Side-chain replacements in a nanobody against HypA

The nanobody covers a surface of hydrogenase maturation factor HypA, from a Thermoplasmatota archaeon, made up mainly of a helix bearing charged side chains and a strand that runs into an acidic loop. All structures and effects on binding described here are predicted by computation, and none has been measured.

Target sequence: MEAYRKETMHEYSVMRQLVSALLDELEEKGVNKAKEVRIEVGELSFLGNEQLKFAFRTLSKDTILEGAELKVINVESKVRCEECGYEGSVNYSDDPAFHYNVPVISCPECGSNPDIIKGKETKIVGVTAVEEDDET

Starting nanobody: QVQLQESGGGLVQAGGSLRLSCAGSGRTGPIRKMAWFRQAPGKEREFVSSIYIKDGILVYRDSVKGRFTIARDNAANAVYLQMNSLKPEDTAVYYCAAQLEGETDYYWGQGTQVTVSS

The predicted pose of the binder on its target:
Amino acid sequence: MEAYRKETMHEYSVMRQLVSALLDELEEKGVNKAKEVRIEVGELSFLGNEQLKFAFRTLSKDTILEGAELKVINVESKVRCEECGYEGSVNYSDDPAFHYNVPVISCPECGSNPDIIKGKETKIVGVTAVEEDDET
Amino acid sequence: QVQLQESGGGLVQAGGSLRLSCAGSGRTGPIRKMAWFRQAPGKEREFVSSIYIKDGILVYRDSVKGRFTIARDNAANAVYLQMNSLKPEDTAVYYCAAQLEGETDYYWGQGTQVTVSS
């Protein structure tokens, strides 16, 4: 499989799992129409926002999610370095090369491998839905 | 059991805003859903908005979407209903309701009056 196809399938696979779980949950609750879905995406997941939005539009077709807006909330990283005691964020810019070469996460103070406290998660954090008004 | 207390109702001019609060106490299990209902004189109680606690799903009656916002304060164990751009048609007694995990019935508050004058 080509590297581009592999990368595109990653965002699609992540979004497929999120959409599937969301549709099951909305069906259980009897929700008929979603207007907005909000997800958190960790900075250290290196998922592309536009690729996620495209996957969402594709996967939402012919479902109660069709036409809903996907809001992506980027979650700041937090690491803890046992070697030097650094605790804080790490910032990896929007370098397109990270689609192909996910960087090794290292402590910004000393260069050691830190513990990642947050910034790798991808999850649904909210949905705004509507119910039809009563008939007259 | 679960006891719910609403506050924040009152008299307001059309186009105005009110913020309702619902505080819960005495719960015996995890809450699945918190909701607001309203009942105008001579009408049946109708759904306004709800929030599913675990997954953050917000549901609105279509006629209030964009004007009303439901929110939860996890630290305060409270649910709020921010009501903007109020209309005389919004005049009702507003009830807070809670549904526990595994239960189908609601626990109901006493209600708080909202009156919107033209």

Residues are numbered sequentially along each chain, not by an antibody scheme. In the starting model, binder Leu58 in CDR2 and framework residues Tyr60 and Asp62 form backbone hydrogen bonds along the target strand at Val127, Ala129 and Glu131. On the helix, target Lys29 meets binder Tyr52, Asp55 and Ile57, while in the loop target Asp133 forms a salt bridge with binder Arg61.

Each mutant is made from, and compared with, the parent sequence, meaning the best design up to that point. All replacements are in the binder.

Mutant 1. Leu58Ile, in CDR2, is predicted to destabilize the complex. Leu58 pairs its backbone with target Val127 and Ala129, whereas the mutant cannot be placed reliably on the target. Isoleucine has the same size as leucine but branches closer to the backbone. Without a trustworthy model, it is unclear why that matters here. Leu58 stays.

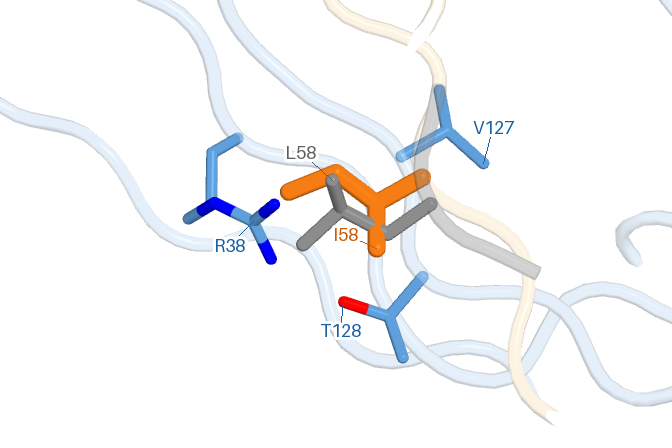
Leu58Ile is shown with the old side chain in gray, the new one in orange, and target Arg38, Val127 and Thr128 in blue. The close-ups each come from a single predicted structure, whose polar contacts are dashed; the text goes by what most predictions agree on, which may be fewer bonds.

Mutant 2. Together, the CDR2 replacements Tyr52Arg and Leu58Met are predicted to destabilize the complex. In the parent sequence, Tyr52 rests against target Lys29 and Leu58 pairs with the strand, but no dependable arrangement emerges for the mutant. Arginine could be repelled by the lysine, although its effect cannot be separated from that of methionine. Neither is kept.

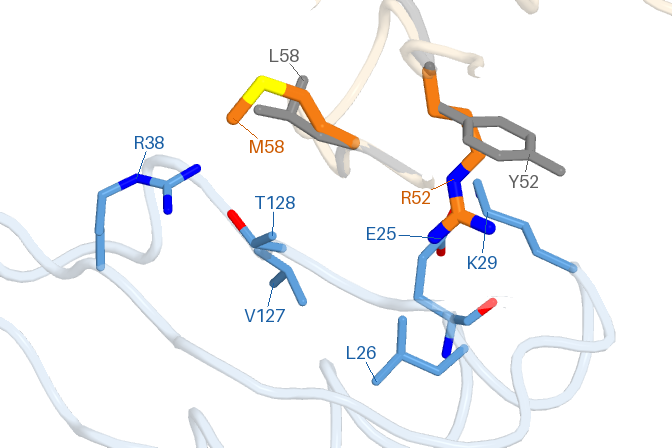
Tyr52Arg and Leu58Met are laid onto the earlier design's pose, with target residues including Lys29, Val127 and Thr128.

Mutant 3. Gly29Phe in CDR1, combined with Tyr52Phe in CDR2, is predicted to stabilize the complex. Binder position 29 has no persistent contact with the target before or after, and Phe52 lies against target Lys29 as the tyrosine did. Elsewhere, binder Lys65 gains contact with target Thr128. These small differences do not reveal which replacement is responsible. Both enter the parent sequence.

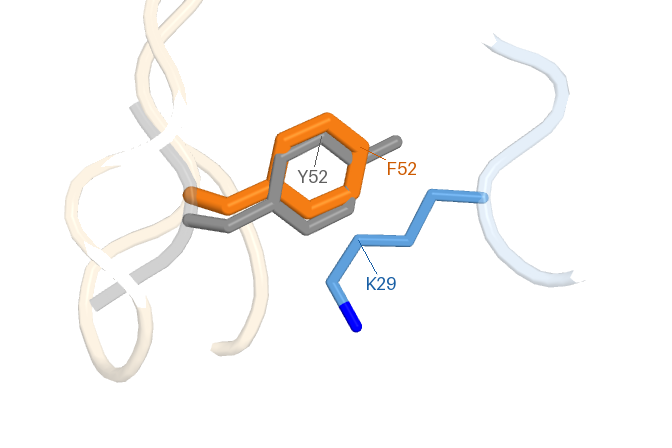
Tyr52Phe is shown beside target Lys29.

Mutant 4. The CDR2 replacement Asp55Thr is predicted to destabilize the complex. Asp55 lies against target Lys29 and forms a salt bridge with it, despite the nearby negative charge of target Glu25. Thr55 only grazes Glu25, and the nanobody sits differently. Losing the salt bridge probably costs more than is gained by easing the repulsion, and the parent sequence is unchanged.

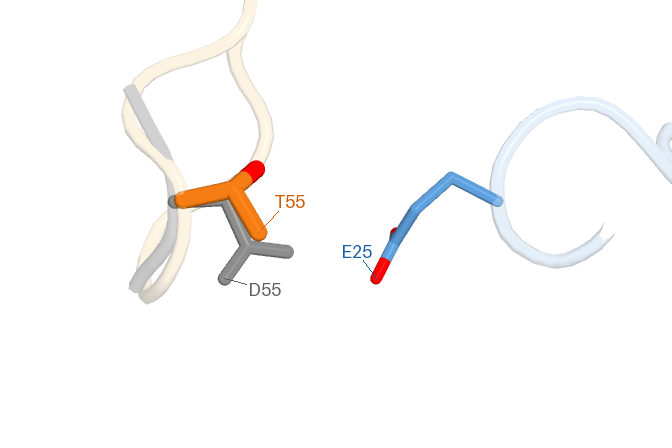
Asp55Thr is shown with target Glu25, the old binder laid onto the new pose.

Mutant 5. Leu58Ala is predicted to destabilize the complex strongly and is dropped. The backbone hydrogen bonds to target Val127 and Ala129 survive, while binder Asp55 loses its packing against target Lys29. That seems too little to explain so large an effect. One possibility is that alanine, which favors strand conformations less than leucine does, gives this part of CDR2 poorer support.

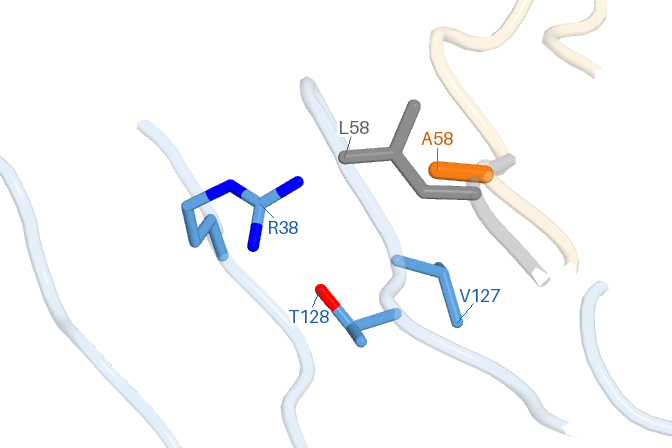
Leu58Ala appears with target Arg38, Val127 and Thr128.

Mutant 6. Asp55Glu, which lengthens the side chain by one methylene group, is predicted to stabilize the complex. Glu55 keeps the salt bridge and packing with target Lys29 and now also lies against target Glu25, although their like charges remain close. Binder Ile57 loses contact with Lys29. The longer reach plausibly lets the acid fit the helix better, and Glu55 is carried forward.

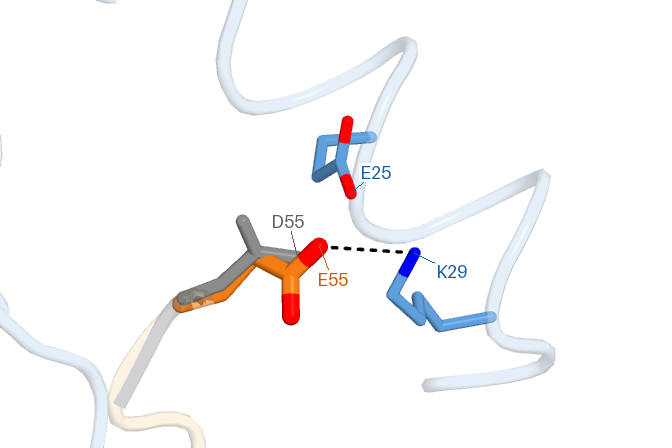
Asp55Glu is drawn with target Glu25 and Lys29.

Mutant 7. With Glu55Val, the prediction is a large destabilization of the complex. The salt bridge to target Lys29 disappears, and close packing gives way to glancing contact with target Glu25, Lys29 and Val125. Valine, like threonine, is short, branched and uncharged, so both results suggest that this position needs a charge able to reach the lysine. Glu55 remains.

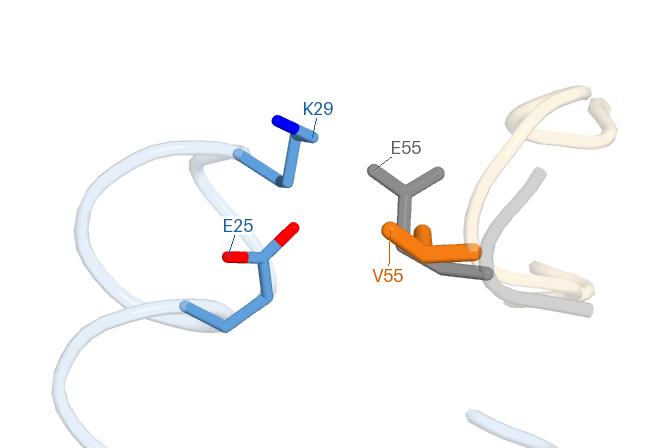
Glu55Val is drawn with target Glu25 and Lys29.

Mutant 8. The pair Phe52Tyr and Ile57Phe is predicted to destabilize the complex strongly. In the parent sequence, Phe52 touches target Lys29, and Ile57, also in CDR2, nestles against target Leu26 and Val127. The mutant has no reliable placement. A rigid ring at position 57 may be too bulky for this hydrophobic patch, but the pair does not isolate that effect. Both replacements are discarded.

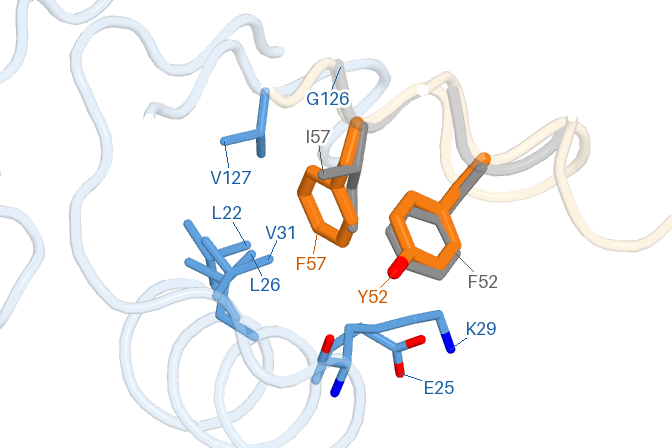
Phe52Tyr and Ile57Phe are laid onto the earlier design's pose, with target residues including Leu26, Lys29 and Val127.

Mutant 9. Gly56Asn, in CDR2, is predicted to stabilize the complex. Glycine offers only a backbone hydrogen bond to target Val127. Asparagine keeps it, adds a hydrogen bond to the backbone of target Val125 and rests against target Gly126, while binder Ile57 regains contact with target Lys29. Having a side chain here appears to improve the fit along the strand. Asn56 joins the parent sequence.

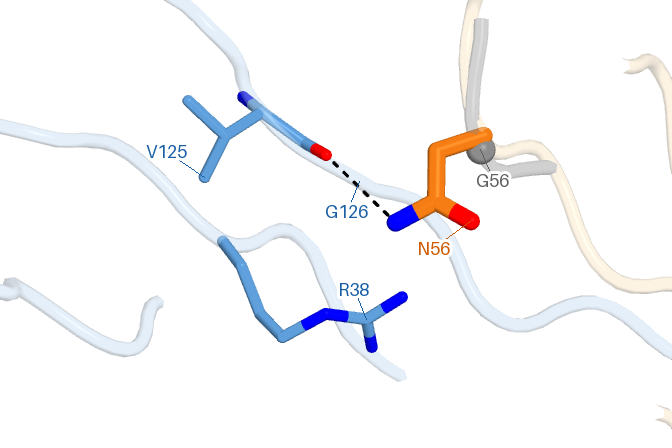
Gly56Asn is shown with target Arg38, Val125 and Gly126.

Mutant 10. Leu58Tyr leaves the predicted stability of the complex about the same. Tyr58 makes the same backbone hydrogen bonds to target Val127 and Ala129, and binder Asn56 loses its contact with target Gly126. There seems to be room for a ring here, but it finds no new partner. The parent sequence keeps leucine.

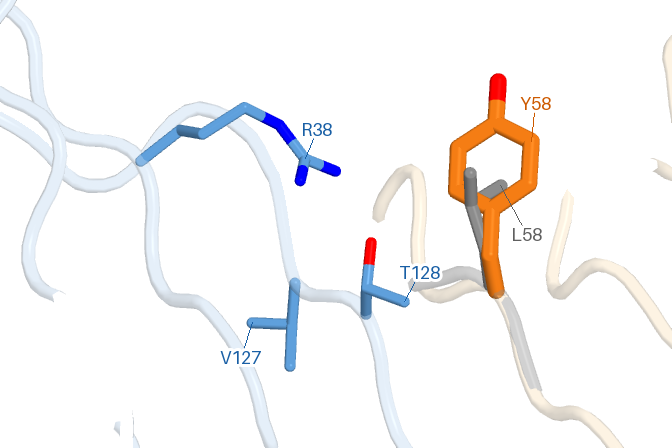
Leu58Tyr appears with target Arg38, Val127 and Thr128.

Mutant 11. Ile57Arg is predicted to destabilize the complex. Ile57 spans helix and strand by touching target Leu26, Lys29 and Val127. Arg57 instead forms a salt bridge with target Glu28, with the nanobody in a different pose. The new charge pair apparently does not repay the loss of hydrophobic packing, and isoleucine is retained.

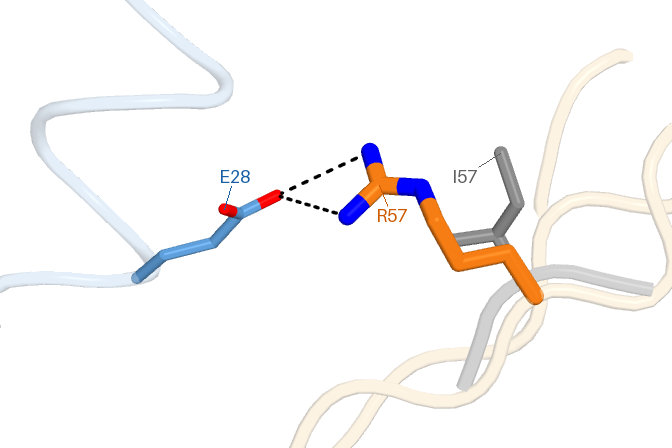
Ile57Arg is shown with target Glu28, the old binder laid onto the new pose.

Mutant 12. Combining Asn56Asp with Ile57Thr is predicted to destabilize the complex severely. The parent residues contact target Val125, Gly126 and Val127 on the strand and Leu26 and Lys29 on the helix, while the mutant's position is too uncertain to assign contacts. A charge beside the strand backbone, a smaller and more polar residue on the hydrophobic patch, or both could be responsible. Neither replacement is adopted.

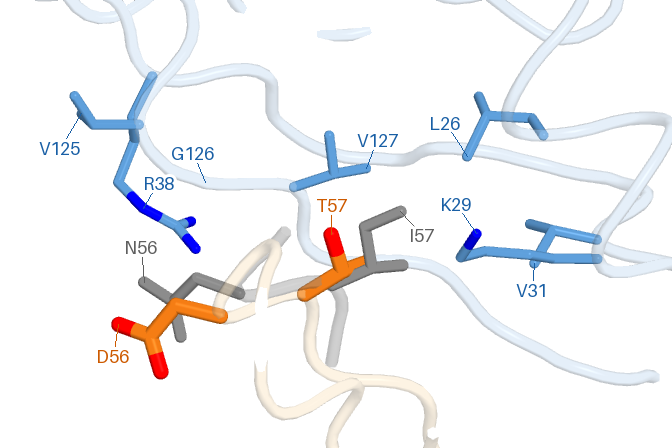
Asn56Asp and Ile57Thr are laid onto the earlier design's pose, with target residues including Leu26, Val125 and Val127.

Mutant 13. Phe52Tyr alone is predicted to have little effect on stability. The ring still lies against target Lys29, and tyrosine adds a hydrogen bond to that residue's backbone without evident benefit. Phe52 stays. The near equivalence of the two rings points toward Gly29Phe in mutant 3 and Ile57Phe in mutant 8, though only tentatively, since the parent sequences differ.

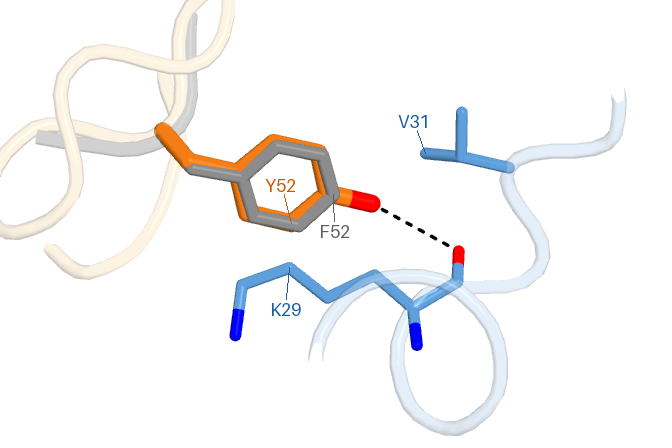
Phe52Tyr is drawn with target Lys29 and Val31.

Mutant 14. For Arg32Asp, a charge reversal in CDR1, predicted stability is essentially unchanged. Arg32 places a positive charge near target Lys29, and aspartate turns this into a salt bridge, while binder Ile57 loses contact with the same lysine. The changes may cancel, or the bridge may barely repay the cost of shedding water. Arg32 is kept.

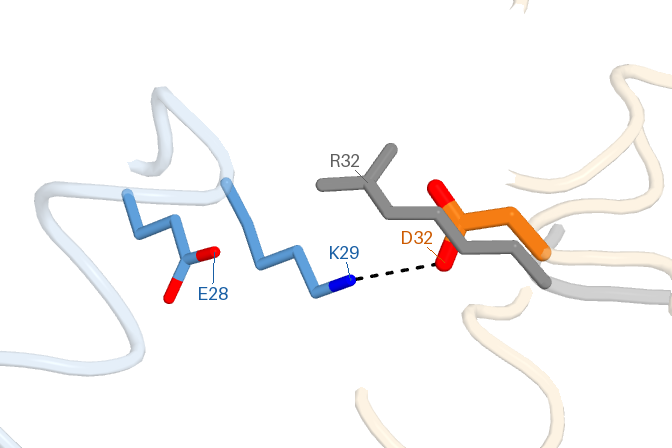
Arg32Asp is shown with target Glu28 and Lys29.

Mutant 15. Arg32Tyr with Phe52Tyr is predicted neither to stabilize nor to destabilize the complex appreciably. The like charge near target Lys29 is gone, and both tyrosines touch that lysine and hydrogen-bond to it, Tyr52 through the lysine's backbone. As in the previous two mutants, extra polar contacts around this residue seem to add little. The parent sequence stands.

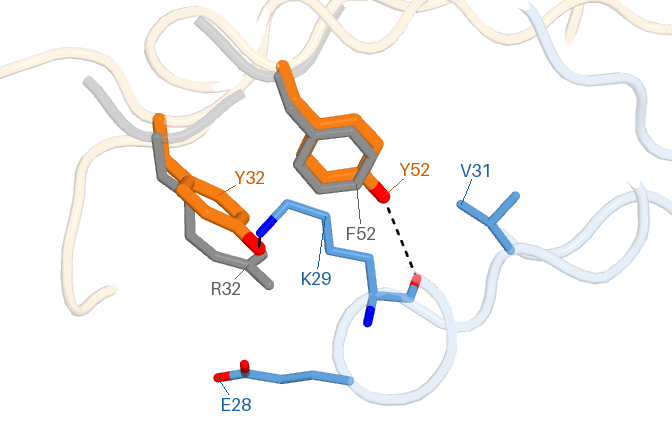
Arg32Tyr and Phe52Tyr appear with target Glu28, Lys29 and Val31.

Mutant 16. Phe52Gln is predicted to destabilize the complex greatly and is not kept. Where the ring lay against target Lys29, glutamine hardly reaches it. Binder Glu55 also loses its packing with target Glu25, as does binder Ile57 with target Val127. An aromatic ring probably both covers the hydrocarbon part of the lysine and helps hold neighboring CDR2 residues in place.

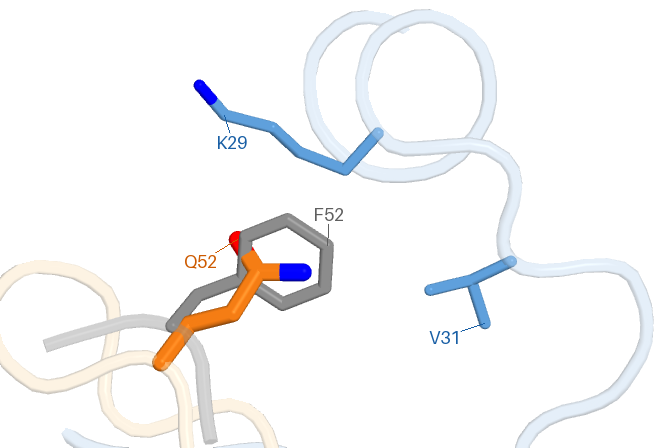
Phe52Gln is drawn with target Lys29 and Val31.

Mutant 17. Leu58Thr makes no appreciable difference to predicted stability, so leucine remains. Threonine preserves the backbone pairing with target Val127 and Ala129 and adds hydrogen bonds to target Thr128 and the Val127 backbone, which may simply replace bonds to water. Because threonine branches at the same carbon as isoleucine, branching alone cannot explain mutant 1.

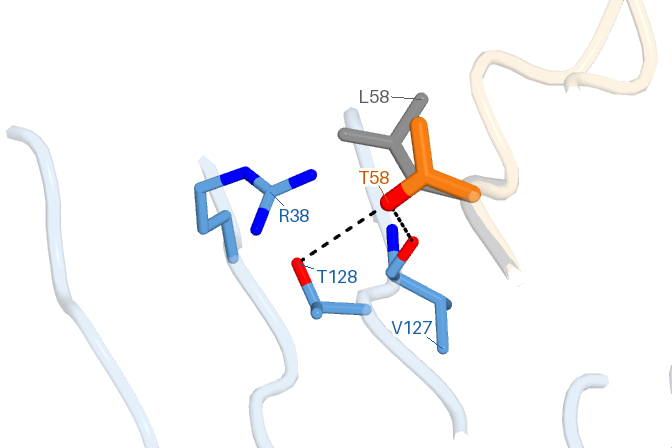
Leu58Thr appears with target Arg38, Val127 and Thr128.

Mutant 18. With Asn56Ile, the complex is predicted to be about as stable as before. The backbone hydrogen bond to target Val127 persists, but the bond to target Val125 and the contact with target Gly126 are lost. Those two contacts therefore look dispensable, and the gain in mutant 9 may owe more to replacing a flexible glycine. Asn56 is retained.

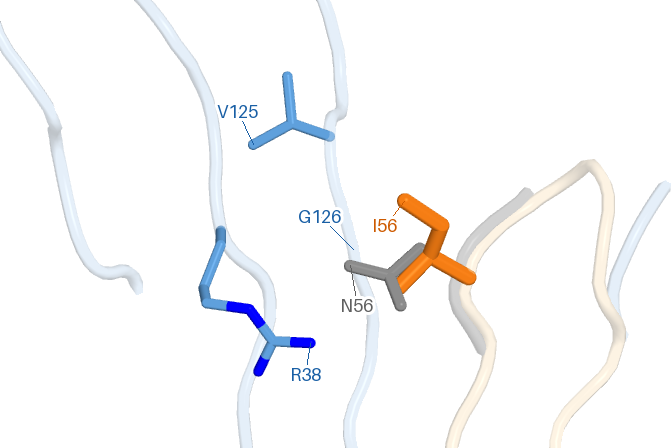
Asn56Ile is shown with target Arg38, Val125 and Gly126.

The best design overall carries Gly29Phe, Tyr52Phe, Asp55Glu and Gly56Asn, which together are predicted to stabilize the complex greatly relative to the starting nanobody. Its interface is modelled with confidence.

Final sequence: QVQLQESGGGLVQAGGSLRLSCAGSGRTFPIRKMAWFRQAPGKEREFVSSIFIKENILVYRDSVKGRFTIARDNAANAVYLQMNSLKPEDTAVYYCAAQLEGETDYYWGQGTQVTVSS

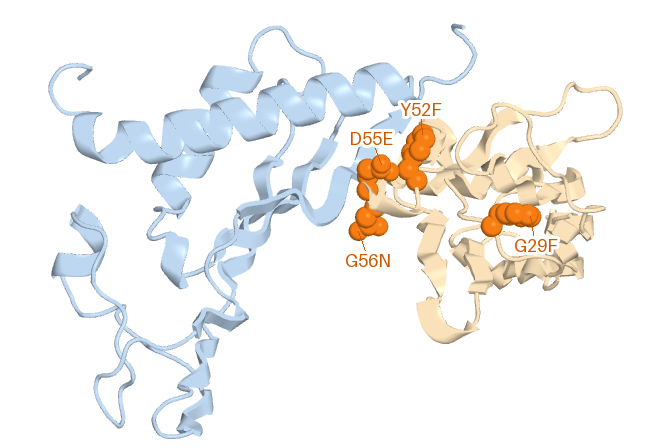
The whole final complex is shown with the target in pale blue, the binder in pale orange and the side chains that differ from the start as orange spheres.

The predictions favor a binder that pairs its backbone with the target strand while its side chains cover the adjacent helix. Binder positions 56, 58, 60 and 62 supply the pairing, from target Val127 to Glu131. Leucine, tyrosine and threonine serve about equally at 58, as do asparagine and isoleucine at 56. Framework contacts, including the salt bridge from binder Arg61 to target Asp133, complete the interface, but their importance is untested. Binder Phe29 makes no steady contact with the target, and its own contribution is unresolved.

Facing the helix, the predictions favor phenylalanine or tyrosine at binder position 52 and an acid at 55, preferably glutamate, both engaging target Lys29. At 57 they favor isoleucine, set against target Leu26 and Val127. Further polar contacts to Lys29 from binder position 32 bring no clear gain. The choices to avoid, by these predictions, are glutamine at 52, short uncharged side chains at 55, glycine at 56, arginine at 57, and alanine or isoleucine at 58. Arginine at 52, aspartate at 56, phenylalanine or threonine at 57 and methionine at 58 also call for caution, although each appears only alongside a second replacement.